User: A tryptophan sits in a helix at the binding site of this target, an SCP2 sterol-binding domain-containing protein from Chloroflexota. What does the nanobody put against it?

Target: MPTIKQLFEWMPQYANEAAIQGVTKTIQFNVTGDDEGQYYIQVADGKVDTGEGAIENPDATITTPADVWLQITSGQLNGAVAYMTGKFKATGDLTVLMAMQNWFNMPGG

Starting nanobody: QVQLQESGGGLVQAGGSLRLSCAASERLSSIYFVGWFRQAPGREREFLAQILVERGITYYAESVKDRTTISRDNAKNTVYLEMNNLNADDTGIYFCAAISRSQRGAFSPYKYWGQGTQVTVSS

A model of the two together, with the target as the first chain:
């Protein structure tokens, strides 16, 4: 399992170039626990960029423990179930949760 | 198309246990997750447990995790839910559901649902 920092560092190299064409979305992550901090994903101009810190006017904000998010991205926990059971929180454009799984070639399972 | 059939419901005494079965029409190797849900009268459907079929990794709702076990038997194409120390609040229709391996992504919804089996807990 990668750390949450490593996950965000690696995500751009796994971008699905076809799926992100025409996408302009920004996601703020507020991570608790291991590697606690703020991270962002920015999809625009056929590219994915990530970084540490807060980003202005995100389309969606996800607040999650690090271990929960790593379980989701590794396919150990279904993300819809995690959201439904309150393991992480999301605000803003919630359609982003379904969409972002298509932006990357790293399957959750 | 995954078809699911629950069995094992019925009338159970308070303090007792239930063991529900979810038989799949296809081999479990074609299924990604199996989950158990329930719906009490007048309430929304509630998640109970899920299993990542390939690896046997389980996840439980906090409200039931201390008395609930989900398991699978690949040879029988069957997933089980066991729940102990039942009380009146456990009365409801219990559903199994599946996410097929053909569905992609970490946020894929449970697409295939059984008909449900009634569990009634008497005091």
């Amino acid at each position: 399992m990668p750390t949450i920092k490593q996950l965000f560092e690696w995500m751009p190299q796994y971008a699905n170039e076809a799926a992100i064409q025409g996408v302009t979305k920004t996601i703020q992550f507020n991570v608790t626990g291991d590697d606690e901090g703020q991270y962002y994903i920015q999809v625009a101009d056929g590219k994915v960029d990530t970084g540490e810190g807060a980003i202005e006017n995100p389309d969606a904000t996800i607040t999650t423990p690090a271990d929960v998010w790593l379980q989701i991205t590794s396919g150990q926990l279904n993300g819809a179930v995690a959201y439904m059971t309150g393991k992480f929180k999301a605000t803003g454009d919630l359609t982003v949760l379904m969409a972002m799984q298509n932006w990357f070639n790293m399957p959750g399972g | 198309q995954v078809q699911l059939q629950e069995s094992g419901g019925g009338l159970v005494q308070a303090g007792g246990s239930l063991r529900l079965s979810c038989a799949a029409s296809e081999r479990l190797s074609s299924i990604y997750f199996v989950g158990w849900f329930r719906q009490a009268p007048g309430r929304e459907r509630e998640f109970l447990a899920q299993i990542l079929v390939e690896r046997g990794i389980t996840y439980y709702a906090e409200s039931v995790k201390d008395r609930t076990t989900i398991s699978r038997d690949n040879a029988k194409n069957t997933v089980y839910l066991e729940m102990n120390n039942l009380n009146a609040d456990d009365t409801g229709i219990y559903f199994c559901a599946a996410i097929s391996r053909s569905q992609r992504g970490a946020f894929s919804p449970y697409k295939y649902w059984g008909q449900g089996t009634q569990v009634t807990v008497s005091s």

Advisor: Phe107 of CDR3 meets that residue, the target's Trp69, in a hydrophobic pocket. Numbering runs sequentially along each chain, not by an antibody scheme. Every structure and binding effect here is computed, not measured.

User: Does Tyr32Lys, in CDR1, give stronger binding than the starting design?

Advisor: Yes, stronger binding is predicted. The tyrosine only grazes target Gly75, whereas the flexible lysine hydrogen-bonds to the backbone of target Gly108. The binder's Gly105 also gains a backbone hydrogen bond with target Gly109, and its Ile99 settles against target Asn78. This variant becomes the current lead.

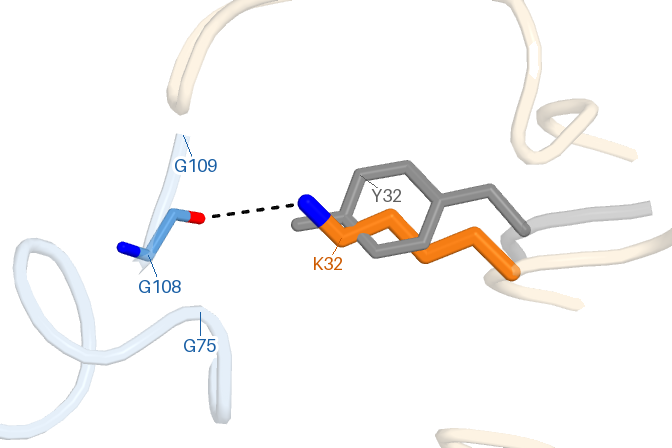
Tyr32Lys near target Gly75, Gly108 and Gly109, with the old side chain gray, the new one orange and target residues blue. Here and below, any dashes link polar atoms that lie close in one sampled model; the description keeps to bonds found in a majority of the models.

User: How does Ile57Leu/Ser108Asn look for binding?

Advisor: Poor; predicted binding deteriorates sharply. Position 57 in CDR2 still rests on target Gln76, and position 108 in CDR3 keeps its backbone hydrogen bond to target Asn78, so the contacts don't explain the drop.

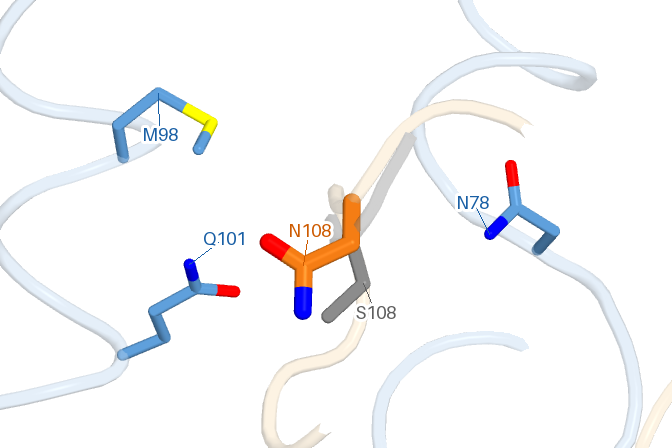
Ser108Asn with target Asn78, Met98 and Gln101.

User: Is the Gly105Ala variant going to bind the target worse?

Advisor: Yes, worse in the model. Alanine touches target Gln101, but the backbone bond to target Gly109 disappears. In this setting, the added methyl may shift CDR3 unfavorably.

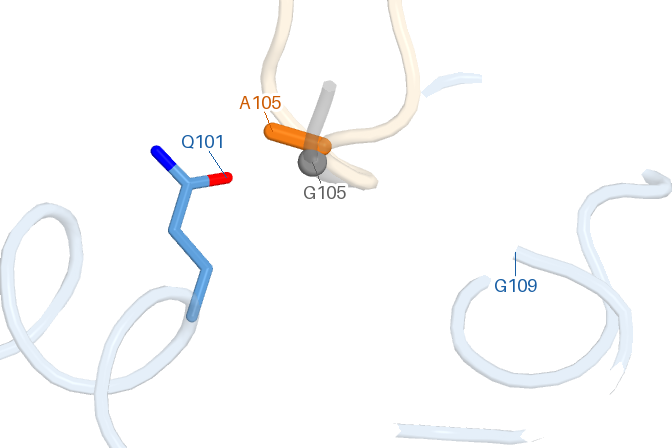
Gly105Ala with target Gln101 and Gly109.

User: What does Tyr59Pro do to the strength of the complex?

Advisor: It is predicted to weaken it greatly, leaving no reliable binding pose. This CDR2 tyrosine lies across target Leu77, Val81, Thr85 and Lys87 and hydrogen-bonds to Thr85. Proline has neither the reach nor the hydroxyl, and may distort the strand.

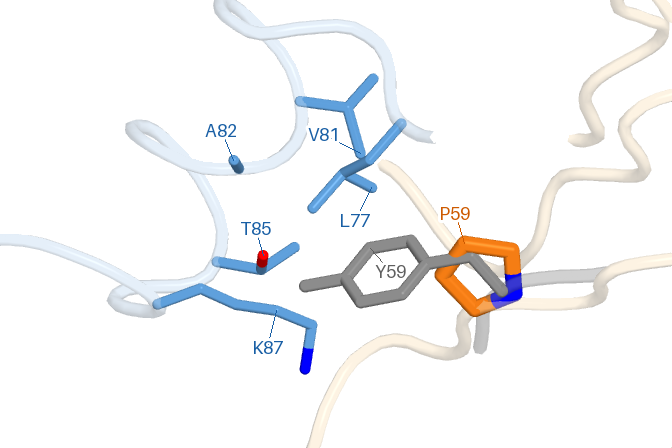
Tyr59Pro with target Leu77, Val81, Thr85 and Lys87.

User: Does Tyr59Arg bind more strongly than the current lead?

Advisor: No, modelled binding weakens greatly, and the pose is again uncertain. Arginine is long, but brings positive charge near target Lys87. Both replacements remove the aromatic ring, which this patch probably needs.

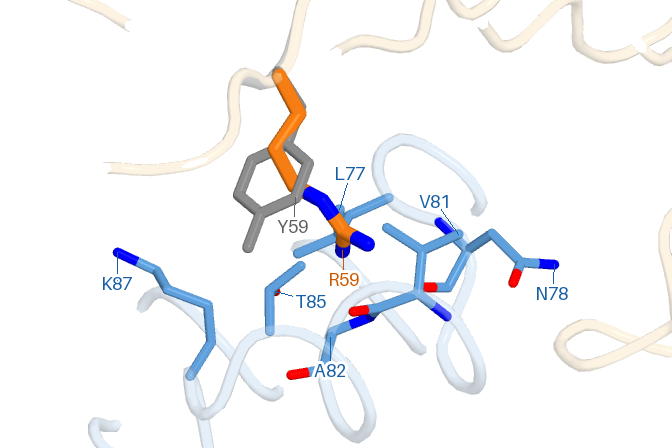
Tyr59Arg laid onto the earlier design's pose, with target Leu77, Val81, Thr85 and Lys87.

User: How does Lys32Asp/Phe33Leu look?

Advisor: Much poorer in the prediction, with no trustworthy placement. Aspartate cannot donate lysine's hydrogen bond to target Gly108, and leucine replaces a ring that covers target Gln76, Leu77 and Asn78. Either change could be responsible.

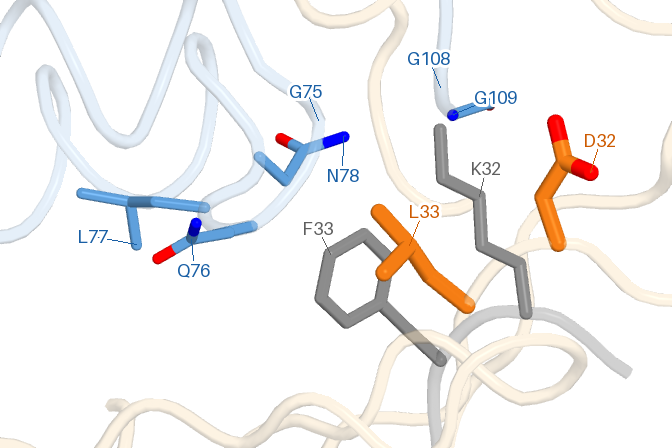
Lys32Asp/Phe33Leu with target Gln76, Leu77, Asn78 and Gly108.

User: Will Phe107Tyr bind worse?

Advisor: Yes, far worse, by prediction. Phenylalanine nestles among target Trp69, Ile72, Gly79, Phe88 and Leu97. Tyrosine gains packing on target Met98 and Gln101 but loses Trp69, and the bond between binder Gly105 and target Gly109 breaks. Burying a hydroxyl in this greasy pocket is probably costly.

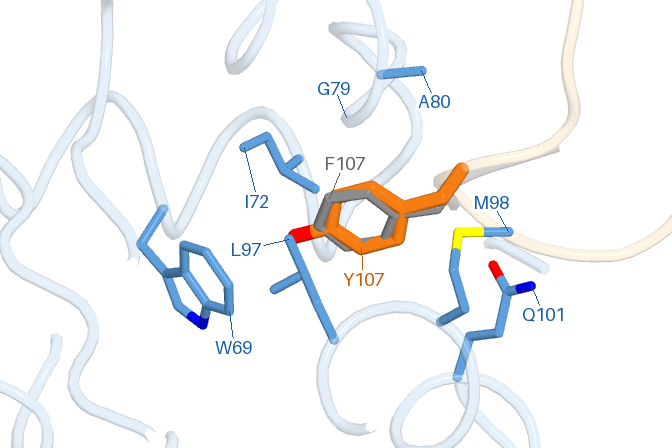
Phe107Tyr with target Trp69, Ile72, Leu97 and Met98.

User: What does Phe33Val/Tyr110Ala do to the complex?

Advisor: It weakens it severely in the model, and no dependable pose emerges. Phe33 covers the target loop from Gln76 to Asn78, while Tyr110 in CDR3 leans on target Val81. Both rings go at once, so their costs cannot be separated.

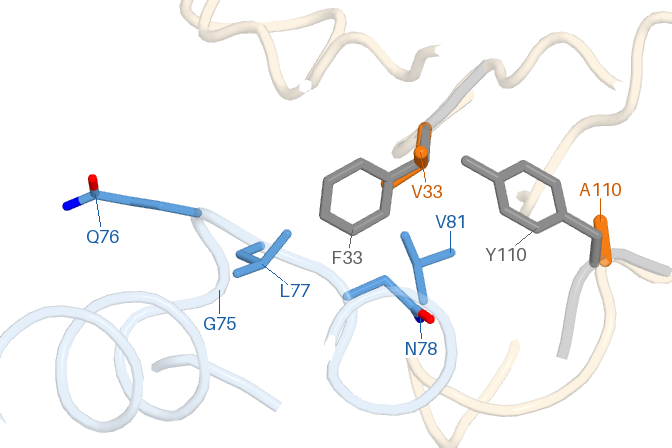
Phe33Val/Tyr110Ala laid onto the earlier design's pose, with target Gln76, Leu77, Asn78 and Val81.

User: Does Ala106Leu/Phe107Tyr strengthen binding?

Advisor: No, expected binding falls steeply. Leucine keeps alanine's backbone bonds and adds packing on target Ile72, Thr73, Gly108 and Gly109. But Tyr107 again misses target Trp69, and since that mutation is damaging alone, leucine's own effect is unclear.

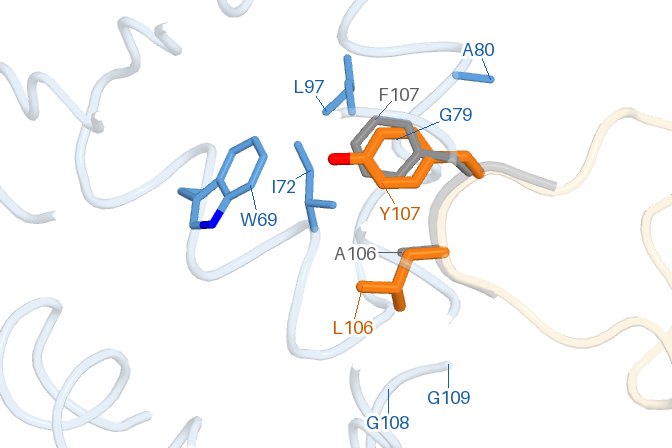
Ala106Leu/Phe107Tyr with target Trp69, Ile72, Gly108 and Gly109.

User: How does Phe33Tyr look for binding?

Advisor: Poor, with a large predicted loss. Tyrosine hydrogen-bonds to the backbone of target Gly75 and Asn78 but stops packing on Gln76 and Leu77. The binder's Ile99 and Tyr110 lose their contacts too. The new polar bonds apparently don't repay the lost packing.

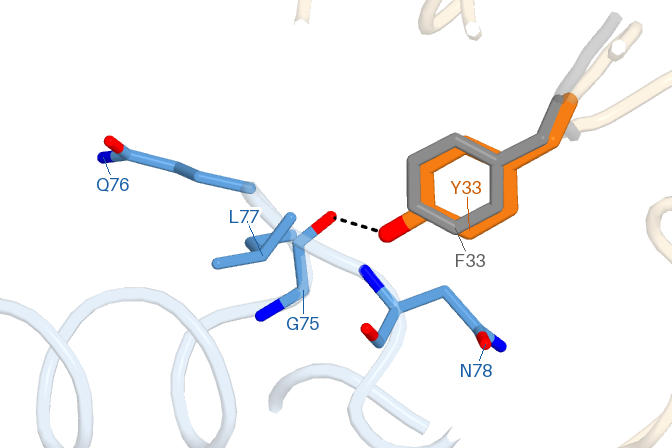
Phe33Tyr with target Gly75, Gln76, Leu77 and Asn78.

User: Is Gly105Ala/Ala106Trp going to bind worse?

Advisor: No, it is predicted to bind better, and becomes the current lead. Where alanine offers only backbone bonds, tryptophan spreads over target Met11, Ile72, Thr73, Met100, Gln101, Phe104, Met106 and Gly109, and hydrogen-bonds to the Thr73 backbone. Binder Ala105 now keeps the bond to target Gly109, and binder Arg104 engages target Gln101. Since Gly105Ala alone is unfavorable, the large indole probably drives the gain, though the mutations may cooperate.

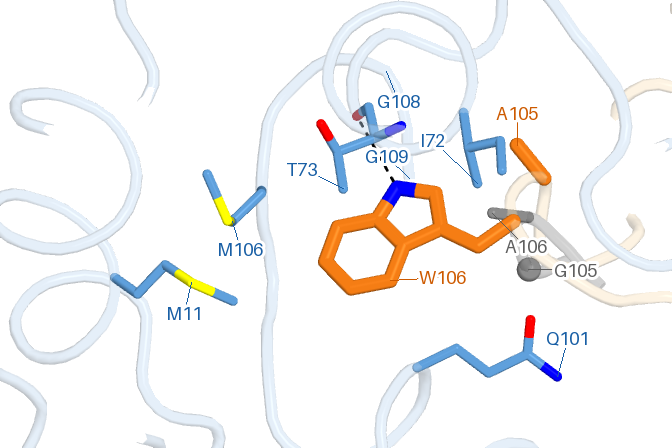
Gly105Ala/Ala106Trp with target Met11, Ile72, Thr73, Met106 and Gly109.

User: What does Phe33Leu/Trp106Gln do to the complex?

Advisor: It greatly weakens the modelled complex, leaving the pose unresolved. Smaller, polar glutamine is unlikely to cover tryptophan's largely hydrophobic patch, but the ring at position 33 is lost as well, so neither mutation takes sole blame.

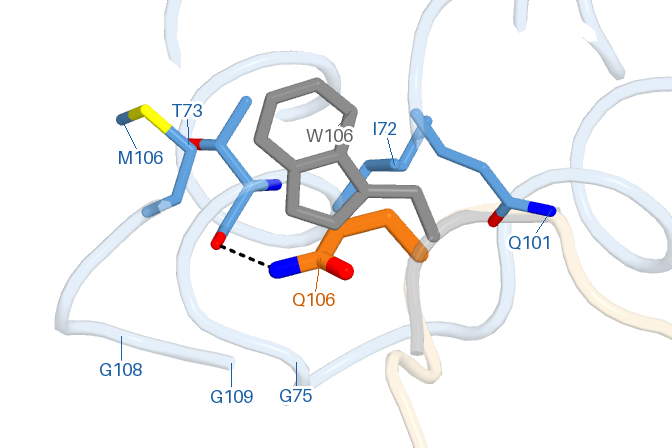
Trp106Gln with target Ile72, Thr73, Gln101 and Met106.

User: Does Glu54Ser/Tyr110Phe give stronger binding?

Advisor: No; predicted binding roughly matches the current lead, which stays. Position 54 in CDR2 makes no lasting target contact either way. Phenylalanine rests on target Val81 as tyrosine does, suggesting the hydroxyl is dispensable.

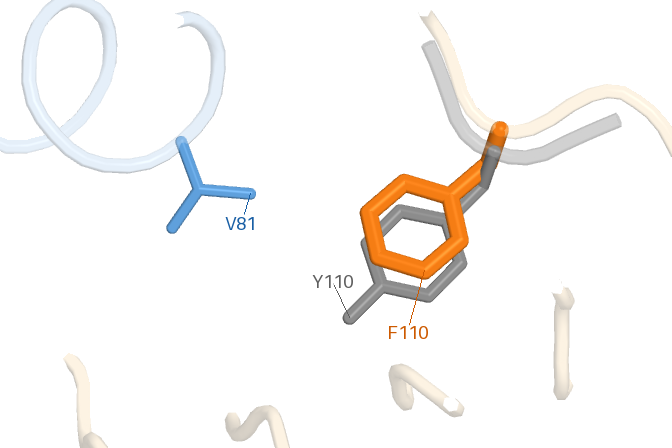
Tyr110Phe with target Val81.

User: How does Arg104Leu/Ser108Met look?

Advisor: Poor; computed binding deteriorates greatly. The binder's arginine hydrogen-bonds to target Asn102 and the backbone of target Gln101, Phe104 and Gly109, whereas leucine merely brushes target Pro107 and Gly109. Binder Met108 keeps the backbone bond to target Asn78. Losing the polar network is a plausible cause, but methionine's bulk may contribute.

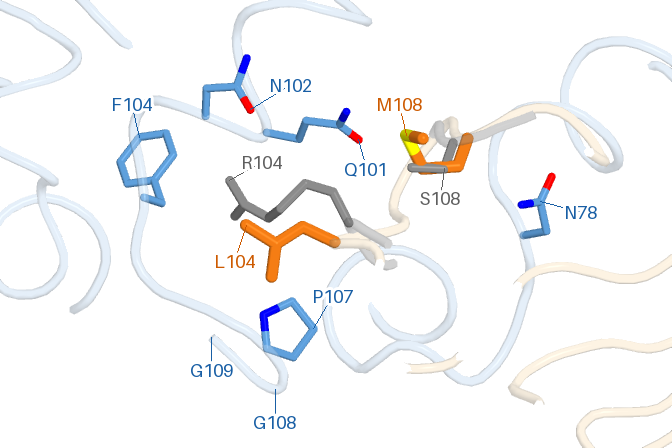
Arg104Leu/Ser108Met with target Asn78, Gln101, Asn102, Phe104 and Gly109.

User: Will Ile57Leu/Phe107Ile bind worse?

Advisor: Yes, far worse in the prediction. Leu57 still touches target Gln76, but Ile107 loses target Trp69, Ile72, Phe88 and Met98, despite new hydrogen bonds nearby. An underfilled pocket is the likely reason, although Ile57Leu appears in another much weaker variant and is never tested alone.

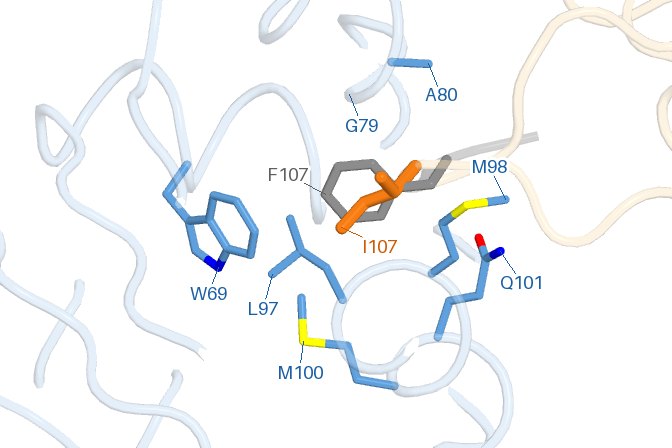
Phe107Ile with target Trp69, Gly79, Leu97 and Met98.

User: What does Phe33Tyr/Ala105Gly do to the complex?

Advisor: It weakens it, according to the model. Tyr33 again trades packing on target Gln76 and Leu77 for a bond to the Gly75 backbone, while Gly105 loses alanine's hold on target Gly109. Phe33Tyr is harmful alone, so glycine's share is uncertain.

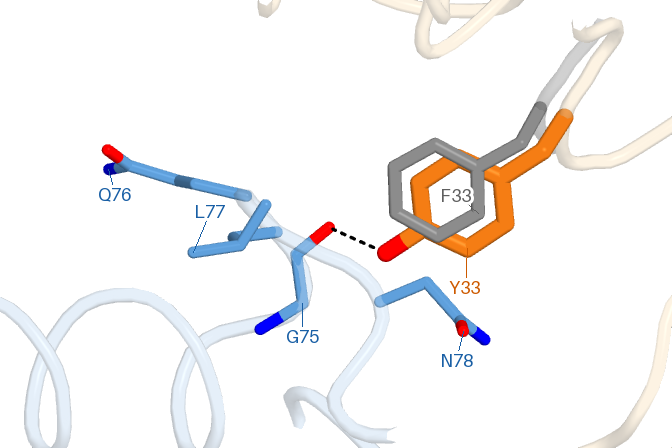
Phe33Tyr with target Gly75, Gln76, Leu77 and Asn78.

User: Does Lys32Arg/Glu54Ser bind more strongly than the current lead?

Advisor: Yes, stronger binding is predicted, and both mutations are kept. Lysine here packs against target Gly75, arginine only skims target Gly109, and position 54 still has no steady contact. The contacts don't account for the gain, and neither mutation is isolated.

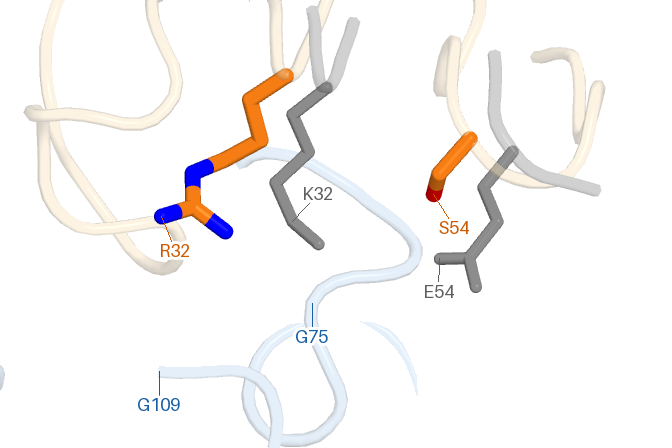
Lys32Arg/Glu54Ser with target Gly75 and Gly109.

User: Which design is best overall?

Advisor: That one, which differs from the start by Tyr32Arg/Glu54Ser/Gly105Ala/Ala106Trp. It is predicted to bind far better than the starting nanobody, with a confidently modelled interface.

Final nanobody: QVQLQESGGGLVQAGGSLRLSCAASERLSSIRFVGWFRQAPGREREFLAQILVSRGITYYAESVKDRTTISRDNAKNTVYLEMNNLNADDTGIYFCAAISRSQRAWFSPYKYWGQGTQVTVSS

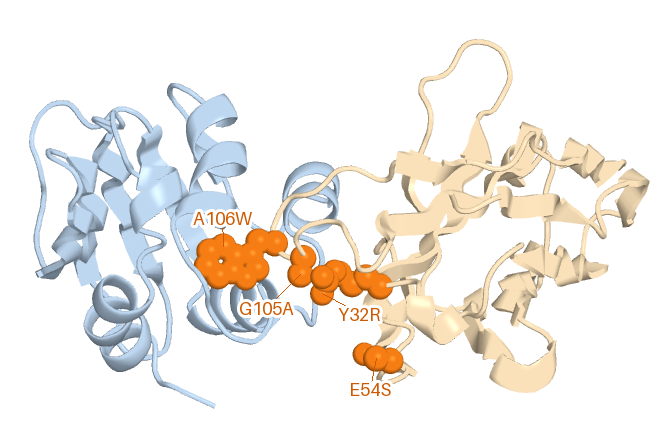
The whole final complex, with the target pale blue, the binder pale orange and side chains that differ from the start as orange spheres.

User: What does this target want from a binder?

Advisor: The predictions favor an aromatic pair in CDR3: Phe107 in the pocket lined by target Trp69, Ile72, Phe88 and Leu97, and Trp106, accompanied by Ala105, across target Ile72, Thr73 and Met100. Binder Arg104 adds hydrogen bonds around target Gln101 and Asn102.

They also favor Phe33 on the target's Gln76 to Asn78 loop, Tyr59 over target Val81 and Thr85, and either tyrosine or phenylalanine at binder position 110. A long, positively charged side chain appears to suit position 32, while position 54 accepts serine.

They argue against adding a hydroxyl at binder positions 33 or 107, and against replacing the interface rings with smaller or charged side chains. Keeping Ile57 and Ser108 is prudent, though that evidence comes only from paired mutations. On this surface, a new hydrogen bond seems a poor trade for close aromatic packing.